# Reading a minibinder's interface with a peroxiredoxin

The target was a thioredoxin-dependent peroxiredoxin from Actinomycetes, an enzyme that reduces peroxides. The site combined a strand-and-loop segment bearing large side chains, a stretch of small residues entering a helix, and a separate polar loop.

Target sequence: MNQEVVRVATGDAAPDFSLANQNGEIRSLSSFSGQGLVAFFYPAAGSPGCSKEAVDFQDSLGKFEALGFTIVGISPDSVAKLKSFEESHDLAFDLLSDPDMVVHHLYGAFGEKSIYGRVYRGPLRSTIILDKAGKVLQSLYNVKATGHANMLLKRLGGAQ

Starting minibinder, 64 residues: VPHFDPAAASMDTPRDQRRARRELRDHLRALRERGEEPSDAVFAFMFKHAAWFDDELFWAEVRQ

The two are predicted to dock like this:
Amino acid sequence: MNQEVVRVATGDAAPDFSLANQNGEIRSLSSFSGQGLVAFFYPAAGSPGCSKEAVDFQDSLGKFEALGFTIVGISPDSVAKLKSFEESHDLAFDLLSDPDMVVHHLYGAFGEKSIYGRVYRGPLRSTIILDKAGKVLQSLYNVKATGHANMLLKRLGGAQ
Amino acid sequence: VPHFDPAAASMDTPRDQRRARRELRDHLRALRERGEEPSDAVFAFMFKHAAWFDDELFWAEVRQ
Repeated sequence: MNQEVVRVATGDAAPDFSLANQNGEIRSLSSFSGQGLVAFFYPAAGSPGCSKEAVDFQDSLGKFEALGFTIVGISPDSVAKLKSFEESHDLAFDLLSDPDMVVHHLYGAFGEKSIYGRVYRGPLRSTIILDKAGKVLQSLYNVKATGHANMLLKRLGGAQ
Repeated sequence: VPHFDPAAASMDTPRDQRRARRELRDHLRALRERGEEPSDAVFAFMFKHAAWFDDELFWAEVRQ
């Protein structure tokens, strides 16, 4: 049975969540209140594309913070795997474990992809940007890892 | 065509992941040159490990 992917859109109140980070600490949407939030969903910690995306976000972390945004990564990986991922790349932001992909589904970061025209369903590389009040400013689905963080910086900075 | 046996492939360790990525890349590259598609078993392996194999960096290597 096909599950309808319900994506979030600009102006929506973002769905809440309660997920452990790489240190086993529980984070909810309110953990990030008072700041804008860049929440990026990635399929698997340690794969080459996910590693590039996370490193690019880390390299630009100071620039995102200067624009009033903090960064969080969300994936189906275990807390232990996320800790290893953080250590391997010297990441300085929260990596949240969503092993049942409930939060992926709430944010619409799950859906159809294809390989050689054959369709499968799975987590989608996605980025949801929230304002200080937890409202969606922008949602991007099926993004490529390469160049993604820099593209977001330009959009957020150029919007001024 | 360079062989890739999805039943024997492991993704358990970083070394296994690098081996599987290299072997599958070479297999797919050769199939593409011949205008052929992978077997059902190879597709199943790719779907199971989609973070490694439905990835723009991997496909760039296959096309080279």

All structures and binding changes described here were predicted by computation, and none was observed experimentally. Each variant was made by mutating the reference, meaning the best binder design up to that point, and was compared with it.

## The face against the target's strands

Glu37→Met with Phe47→Ile outperformed the starting design in silico. In a binder loop, Glu37 had only grazed target Arg118, whereas Met37 lay against target Tyr116. On helix 2, Phe47 had reached target Ile115, Arg118 and Tyr120, while the smaller Ile47 kept only Tyr120. Methionine suits an aromatic neighbour, but either mutation could have supplied the gain. Both were carried forward.

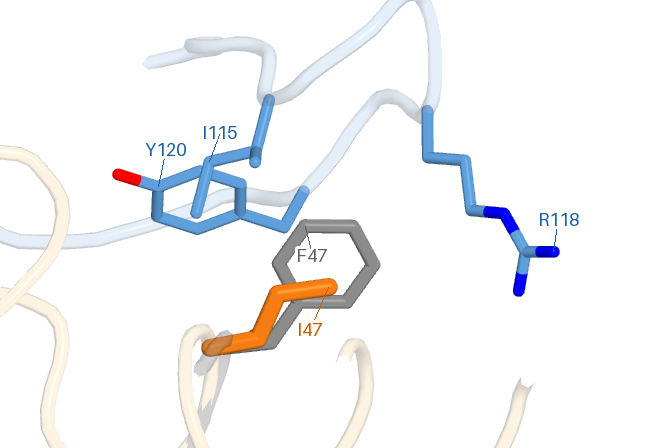
Phe47→Ile near target Ile115, Arg118 and Tyr120, with the old side chain gray, the new one orange and target residues blue. Dashes in these pictures mark polar contacts in a single prediction; the text follows the consensus of the predictions, so the two can differ.

Ile47→Tyr with Asp54→Gln was expected to give a much weaker binder and was dropped. Ile47 had touched target Tyr120, and loop residue Asp54 had formed a salt bridge to target Lys113 and a hydrogen bond to Tyr120. The variant could not be placed reliably, so crowding and loss of charge remained guesses.

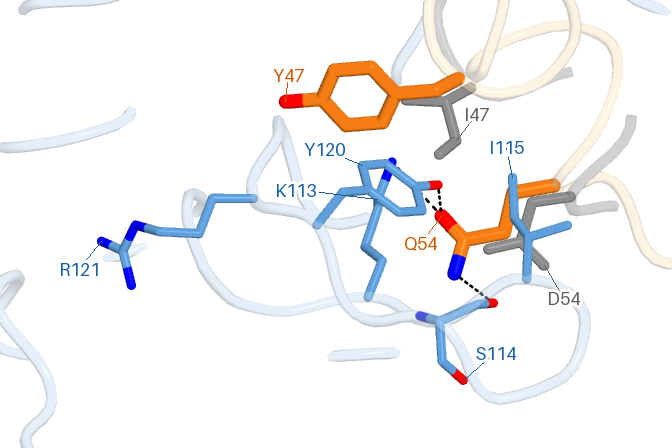
Ile47→Tyr and Asp54→Gln near target Lys113, Ile115 and Tyr120.

Trp59→Met, on helix 3, performed about like the reference in silico and was not kept. Tryptophan had spanned target Ile115 and Tyr116, while methionine touched only Tyr116, which binder Met46 now also reached. The large ring appeared dispensable.

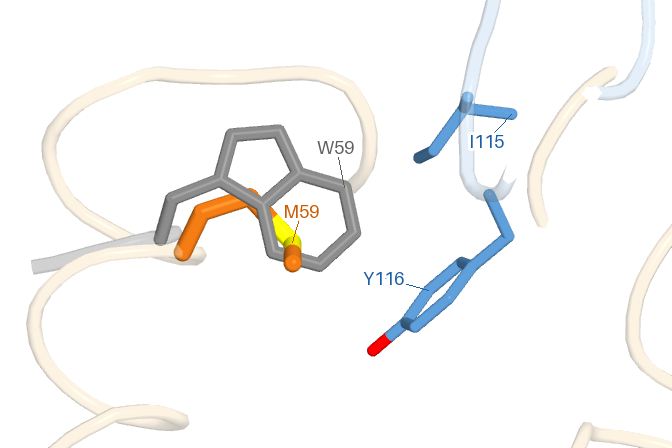
Trp59→Met beside target Ile115 and Tyr116.

Pro38→Thr with Phe43→Trp left predicted binding essentially unchanged, and the reference stood. Loop position 38 stayed against target Tyr116. On helix 2, Phe43 had contacted target Ile115, Tyr116 and Arg118; tryptophan instead hydrogen-bonded to the Ile115 backbone and lay along Arg118, Val119 and Tyr120. Losses elsewhere, including binder Met37's contact with Tyr116, may have offset these additions.

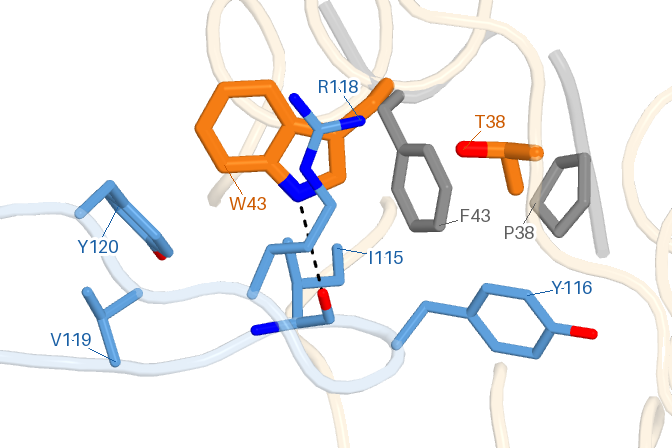
Pro38→Thr and Phe43→Trp with target Ile115, Tyr116, Arg118, Val119 and Tyr120.

## Charges and packing around helices 2 and 3

Asp55→Asn, in the loop before helix 3, underperformed in silico and was discarded. Aspartate had formed a salt bridge with target Arg125, and the neutral amide of similar size found no lasting partner. The cost plausibly came from losing an interaction with nothing to replace it.

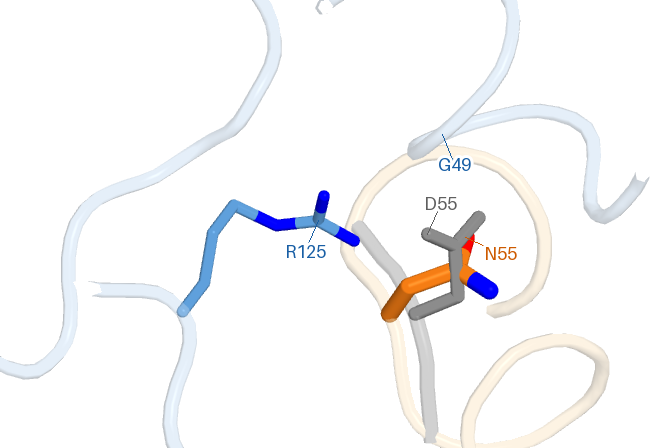
Asp55→Asn near target Gly49 and Arg125.

Met37→Gln with Ile47→Glu was expected to make a weaker binder, so neither was kept. Gln37 still met target Tyr116, and Glu47 retained target Tyr120 while adding a salt bridge to Arg118. Stripping water from these more polar side chains may have cost more than the bridge returned.

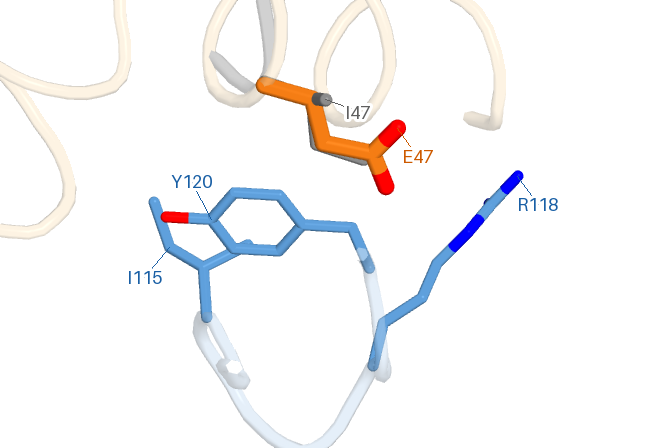
Ile47→Glu among target Ile115, Arg118 and Tyr120.

Asp40→Glu with Ala51→His underperformed heavily in silico and was rejected. Asp40, on helix 2, had paired with target Arg118, and loop residue Ala51 had nestled against target Pro43 and Ala44. Histidine may have been too bulky there, but no trustworthy complex emerged, and the two effects could not be separated.

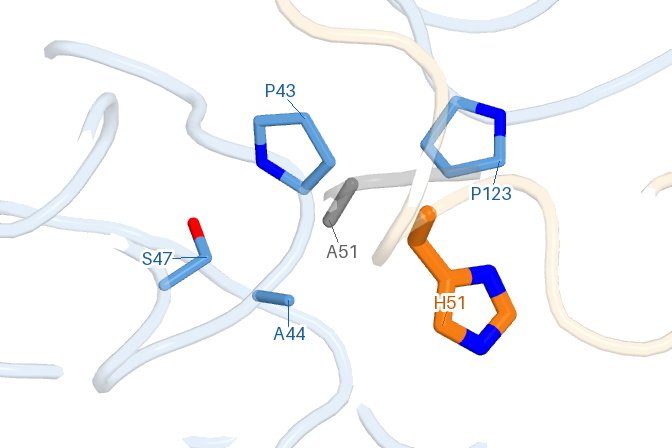
Ala51→His near target Pro43, Ala44, Ser47 and Pro123.

Ile47→Met came out level with the reference in silico, so isoleucine stayed. The longer side chain touched target Arg118 as well as Tyr120 without evident benefit, suggesting that either aliphatic residue suited this spot.

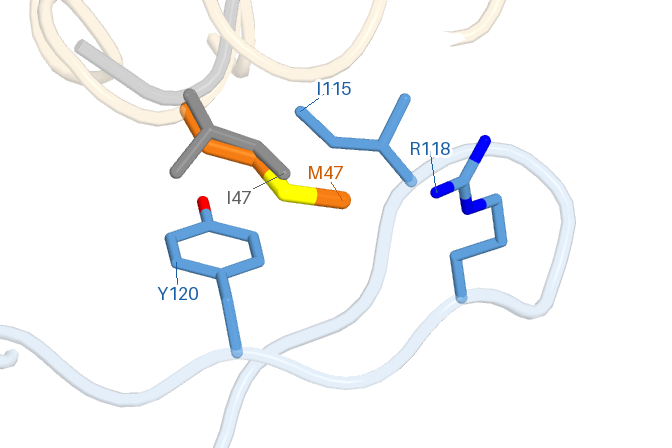
Ile47→Met with target Ile115, Arg118 and Tyr120.

Leu57→Ala, on helix 3, was expected to bind about equally well and was not adopted. Leucine had rested on target Pro48, whereas alanine made no persistent contact. That hydrophobic contact apparently contributed little.

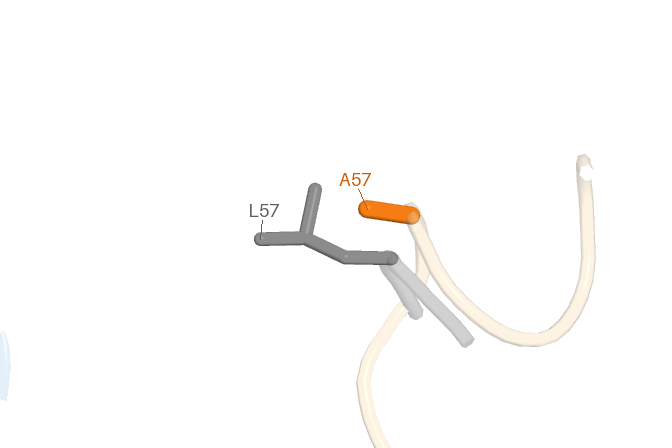
Leu57→Ala with the old binder laid onto the new pose and no target residue close enough to draw.

Asp40→Ser with Asp55→Ile was expected to yield a far weaker binder and was set aside. The mutations removed the carboxylates that had paired with target Arg118 and Arg125. Losing both may have mattered, but the modelled arrangement was too uncertain to show what replaced them.

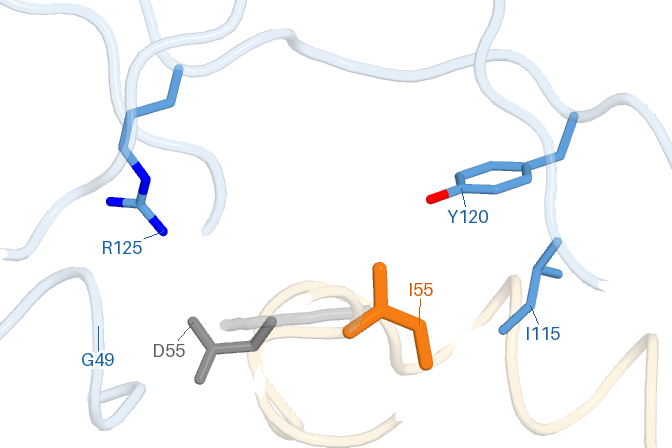
Asp55→Ile near target Gly49, Ile115, Tyr120 and Arg125.

## The binder's loops and their neighbours

Pro38→Lys underperformed in silico, and proline was retained. Lysine still touched target Tyr116, but neighbouring binder Met37 no longer did. Proline restricts the backbone and may have helped position this loop. However, the Thr38 variant had lost the same contact without a net penalty, so lysine's charge or flexibility may also have counted.

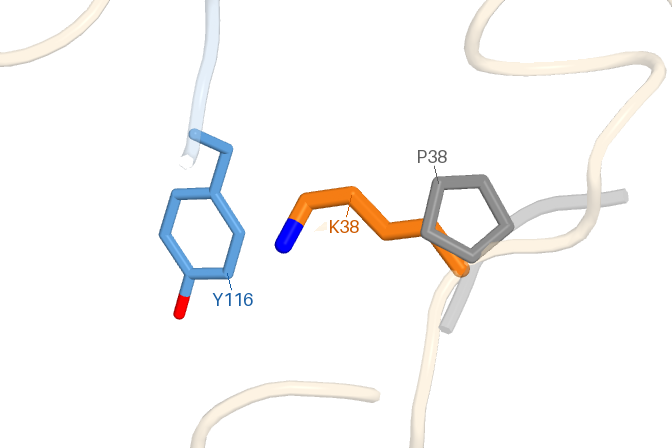
Pro38→Lys beside target Tyr116.

Trp52→Tyr with Leu57→Asp was expected to produce a weaker binder and went no further. Loop residue Trp52 had covered target Ala44, Ser47 and Pro48; tyrosine gave up Pro48 and hydrogen-bonded to target Lys81. Position 57 also left Pro48, forming a salt bridge with target Lys52. The new polar links seemingly failed to repay the lost nonpolar cover and the hydrogen bonds lost by binder Asp54 and Glu56.

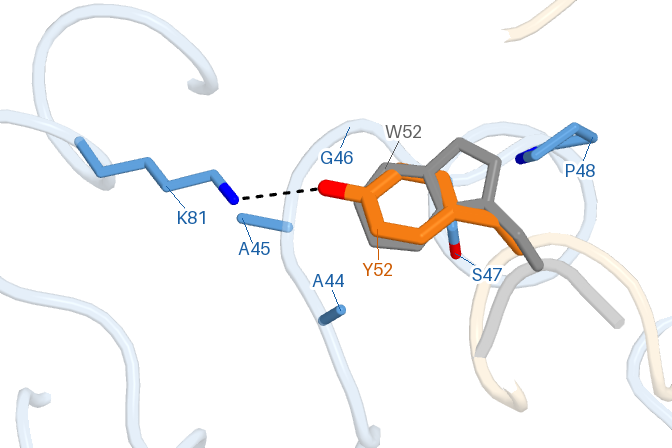
Trp52→Tyr with target Ala44 through Pro48 and Lys81.

Arg21→Met with Trp52→Val underperformed in silico, leaving the reference unchanged. On helix 1, methionine preserved arginine's contact with target Pro48. Valine, far smaller than tryptophan, lost Pro48 and only brushed target Ala44 and Ser47. A broad ring probably suited these small residues better, although Trp52 was never mutated alone.

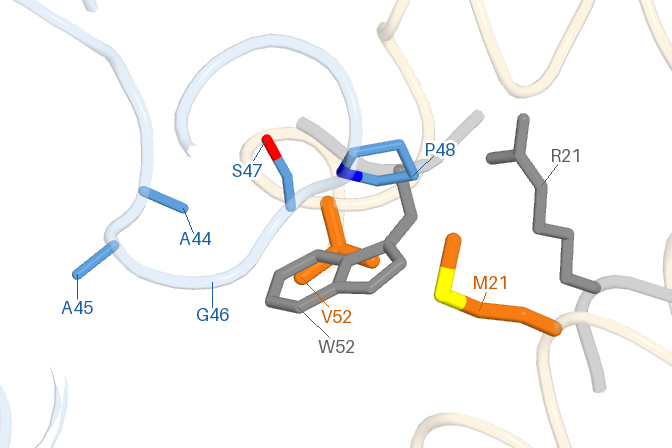
Arg21→Met and Trp52→Val near target Ala44 through Pro48.

Asp40→Asn made no appreciable difference in silico, and aspartate stayed. The salt bridge to target Arg118 became a hydrogen bond, and binder Ile47 gained contact with target Ile115. A neutral acceptor therefore seemed sufficient opposite this arginine.

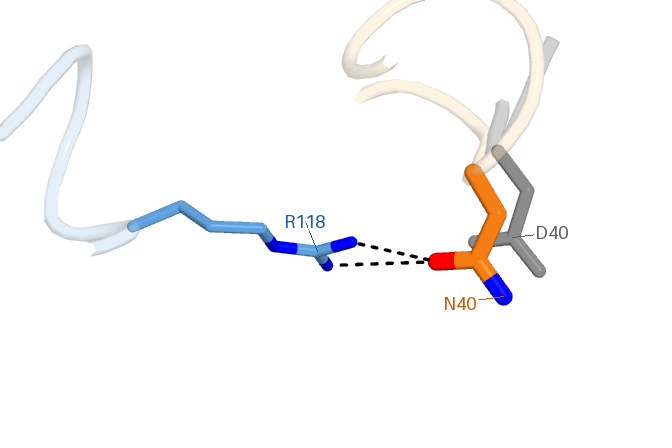
Asp40→Asn facing target Arg118.

Glu56→Arg matched the reference in silico, or nearly so, and was not taken up. This loop glutamate had lain against target Lys144 and Ala145, hydrogen-bonding to the backbone of Ala145 and Thr146 and to the Thr146 side chain. Arginine held none of these. The contacts did not explain why that loss was tolerated.

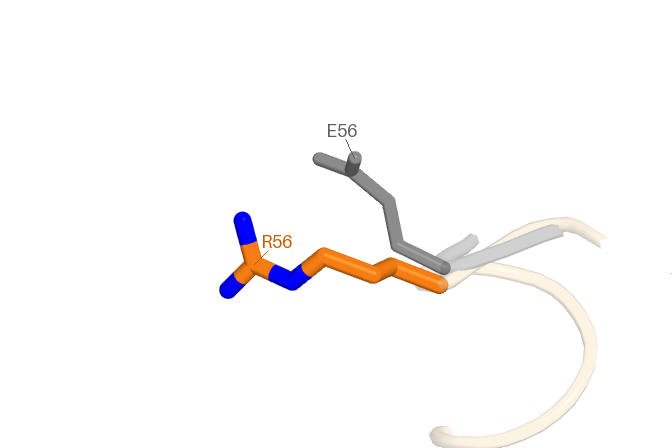
Glu56→Arg with the old binder overlaid on the new pose and no target residue near enough to show.

Asp55→Gln was expected to make a stronger binder and became the reference. The salt bridge to target Arg125 gave way to glancing contacts with target Ser114, Ile115 and Tyr116. Binder Trp52 gained target Gly46, while binder Asp54 lost its hydrogen bond to target Tyr120. Since asparagine had underperformed, neutrality alone could not explain the gain; glutamine's extra methylene may have let the loop settle differently.

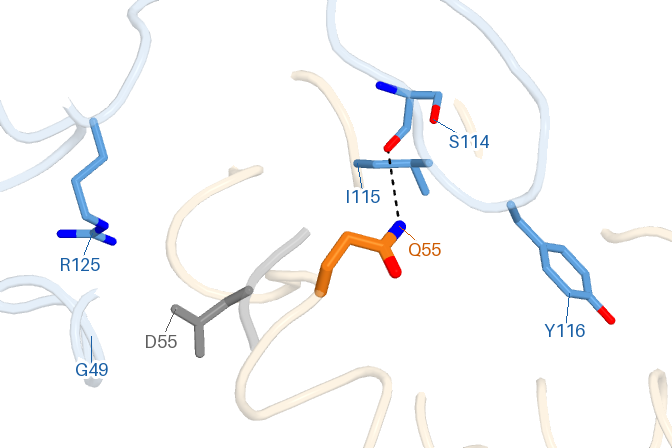
Asp55→Gln among target Gly49, Ser114, Ile115, Tyr116 and Arg125.

## Around target Tyr116 and Thr146

Phe43→Leu with Trp59→Met outperformed the Gln55 reference in silico, and both were carried forward. Leucine kept target Tyr116 and Arg118 but released Ile115. Trp59 had by now touched only Tyr116, whereas methionine reached Ile115 too. Two smaller side chains may have fitted together better around this ridge. Met59 alone had been neutral, but in an earlier background, so the credit stayed with the pair.

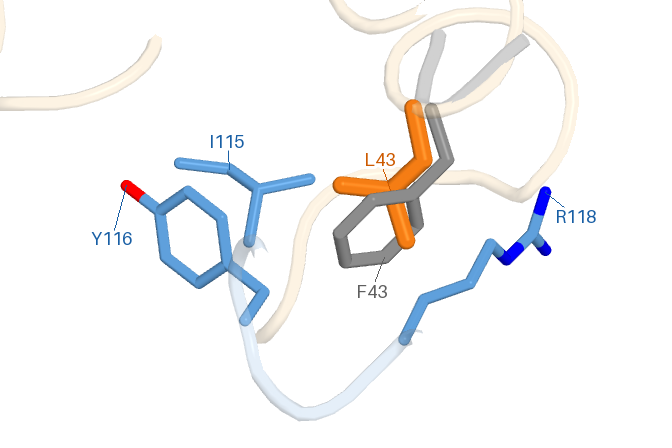
Phe43→Leu beside target Ile115, Tyr116 and Arg118.

Glu56→Asp was expected to give a weaker binder, and glutamate remained. Aspartate kept contact with target Lys144 but lost the hydrogen bonds to Ala145 and Thr146, presumably for lack of reach. Arginine had shed those bonds without penalty in an earlier reference, so the cost here may have involved a poorly satisfied carboxylate near the target, or binder Met59 leaving target Ile115.

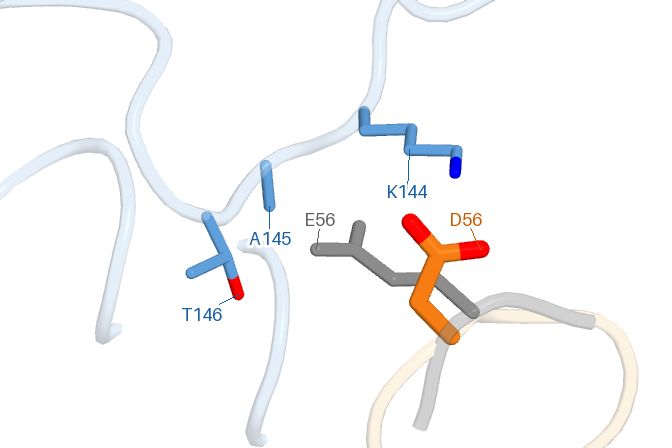
Glu56→Asp near target Lys144, Ala145 and Thr146.

## The interface as a whole

The best design carried Glu37→Met, Phe43→Leu, Phe47→Ile, Asp55→Gln and Trp59→Met. It was expected to be a much stronger binder than the start, and its interface was modelled with confidence.

Final sequence: VPHFDPAAASMDTPRDQRRARRELRDHLRALRERGEMPSDAVLAFMIKHAAWFDQELFMAEVRQ

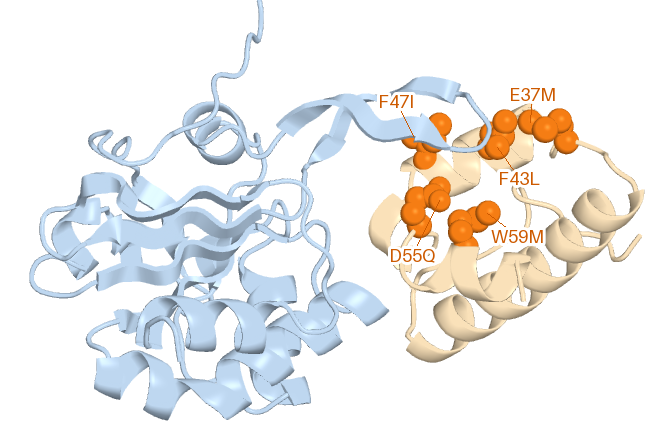
The final complex, with the target pale blue, the binder pale orange and side chains that differ from the start as orange spheres.

The predictions favored medium-sized nonpolar side chains around target Ile115, Tyr116 and Tyr120: binder Met37, Pro38, Leu43, Met59 and isoleucine or methionine at 47, supported by the unvaried Leu28, Met46 and Ala50. Against target Ala44 through Pro48, they favored keeping the binder's small Ala51 and broad Trp52, though that evidence came from paired mutations. The preferred polar residues on the binder were aspartate or asparagine at 40, facing target Arg118, glutamine at 55, and glutamate over aspartate at 56, facing target Lys144 through Thr146.

The single mutations to avoid, by these predictions, were Lys38, Asn55 and Asp56. Tyrosine or glutamate at binder position 47, histidine at 51, smaller residues at 52 and replacement of Asp54 appeared only in underperforming pairs, so each remained suspect without being individually to blame. A new salt bridge was not enough to improve predicted binding in either variant that traded nonpolar side chains for one.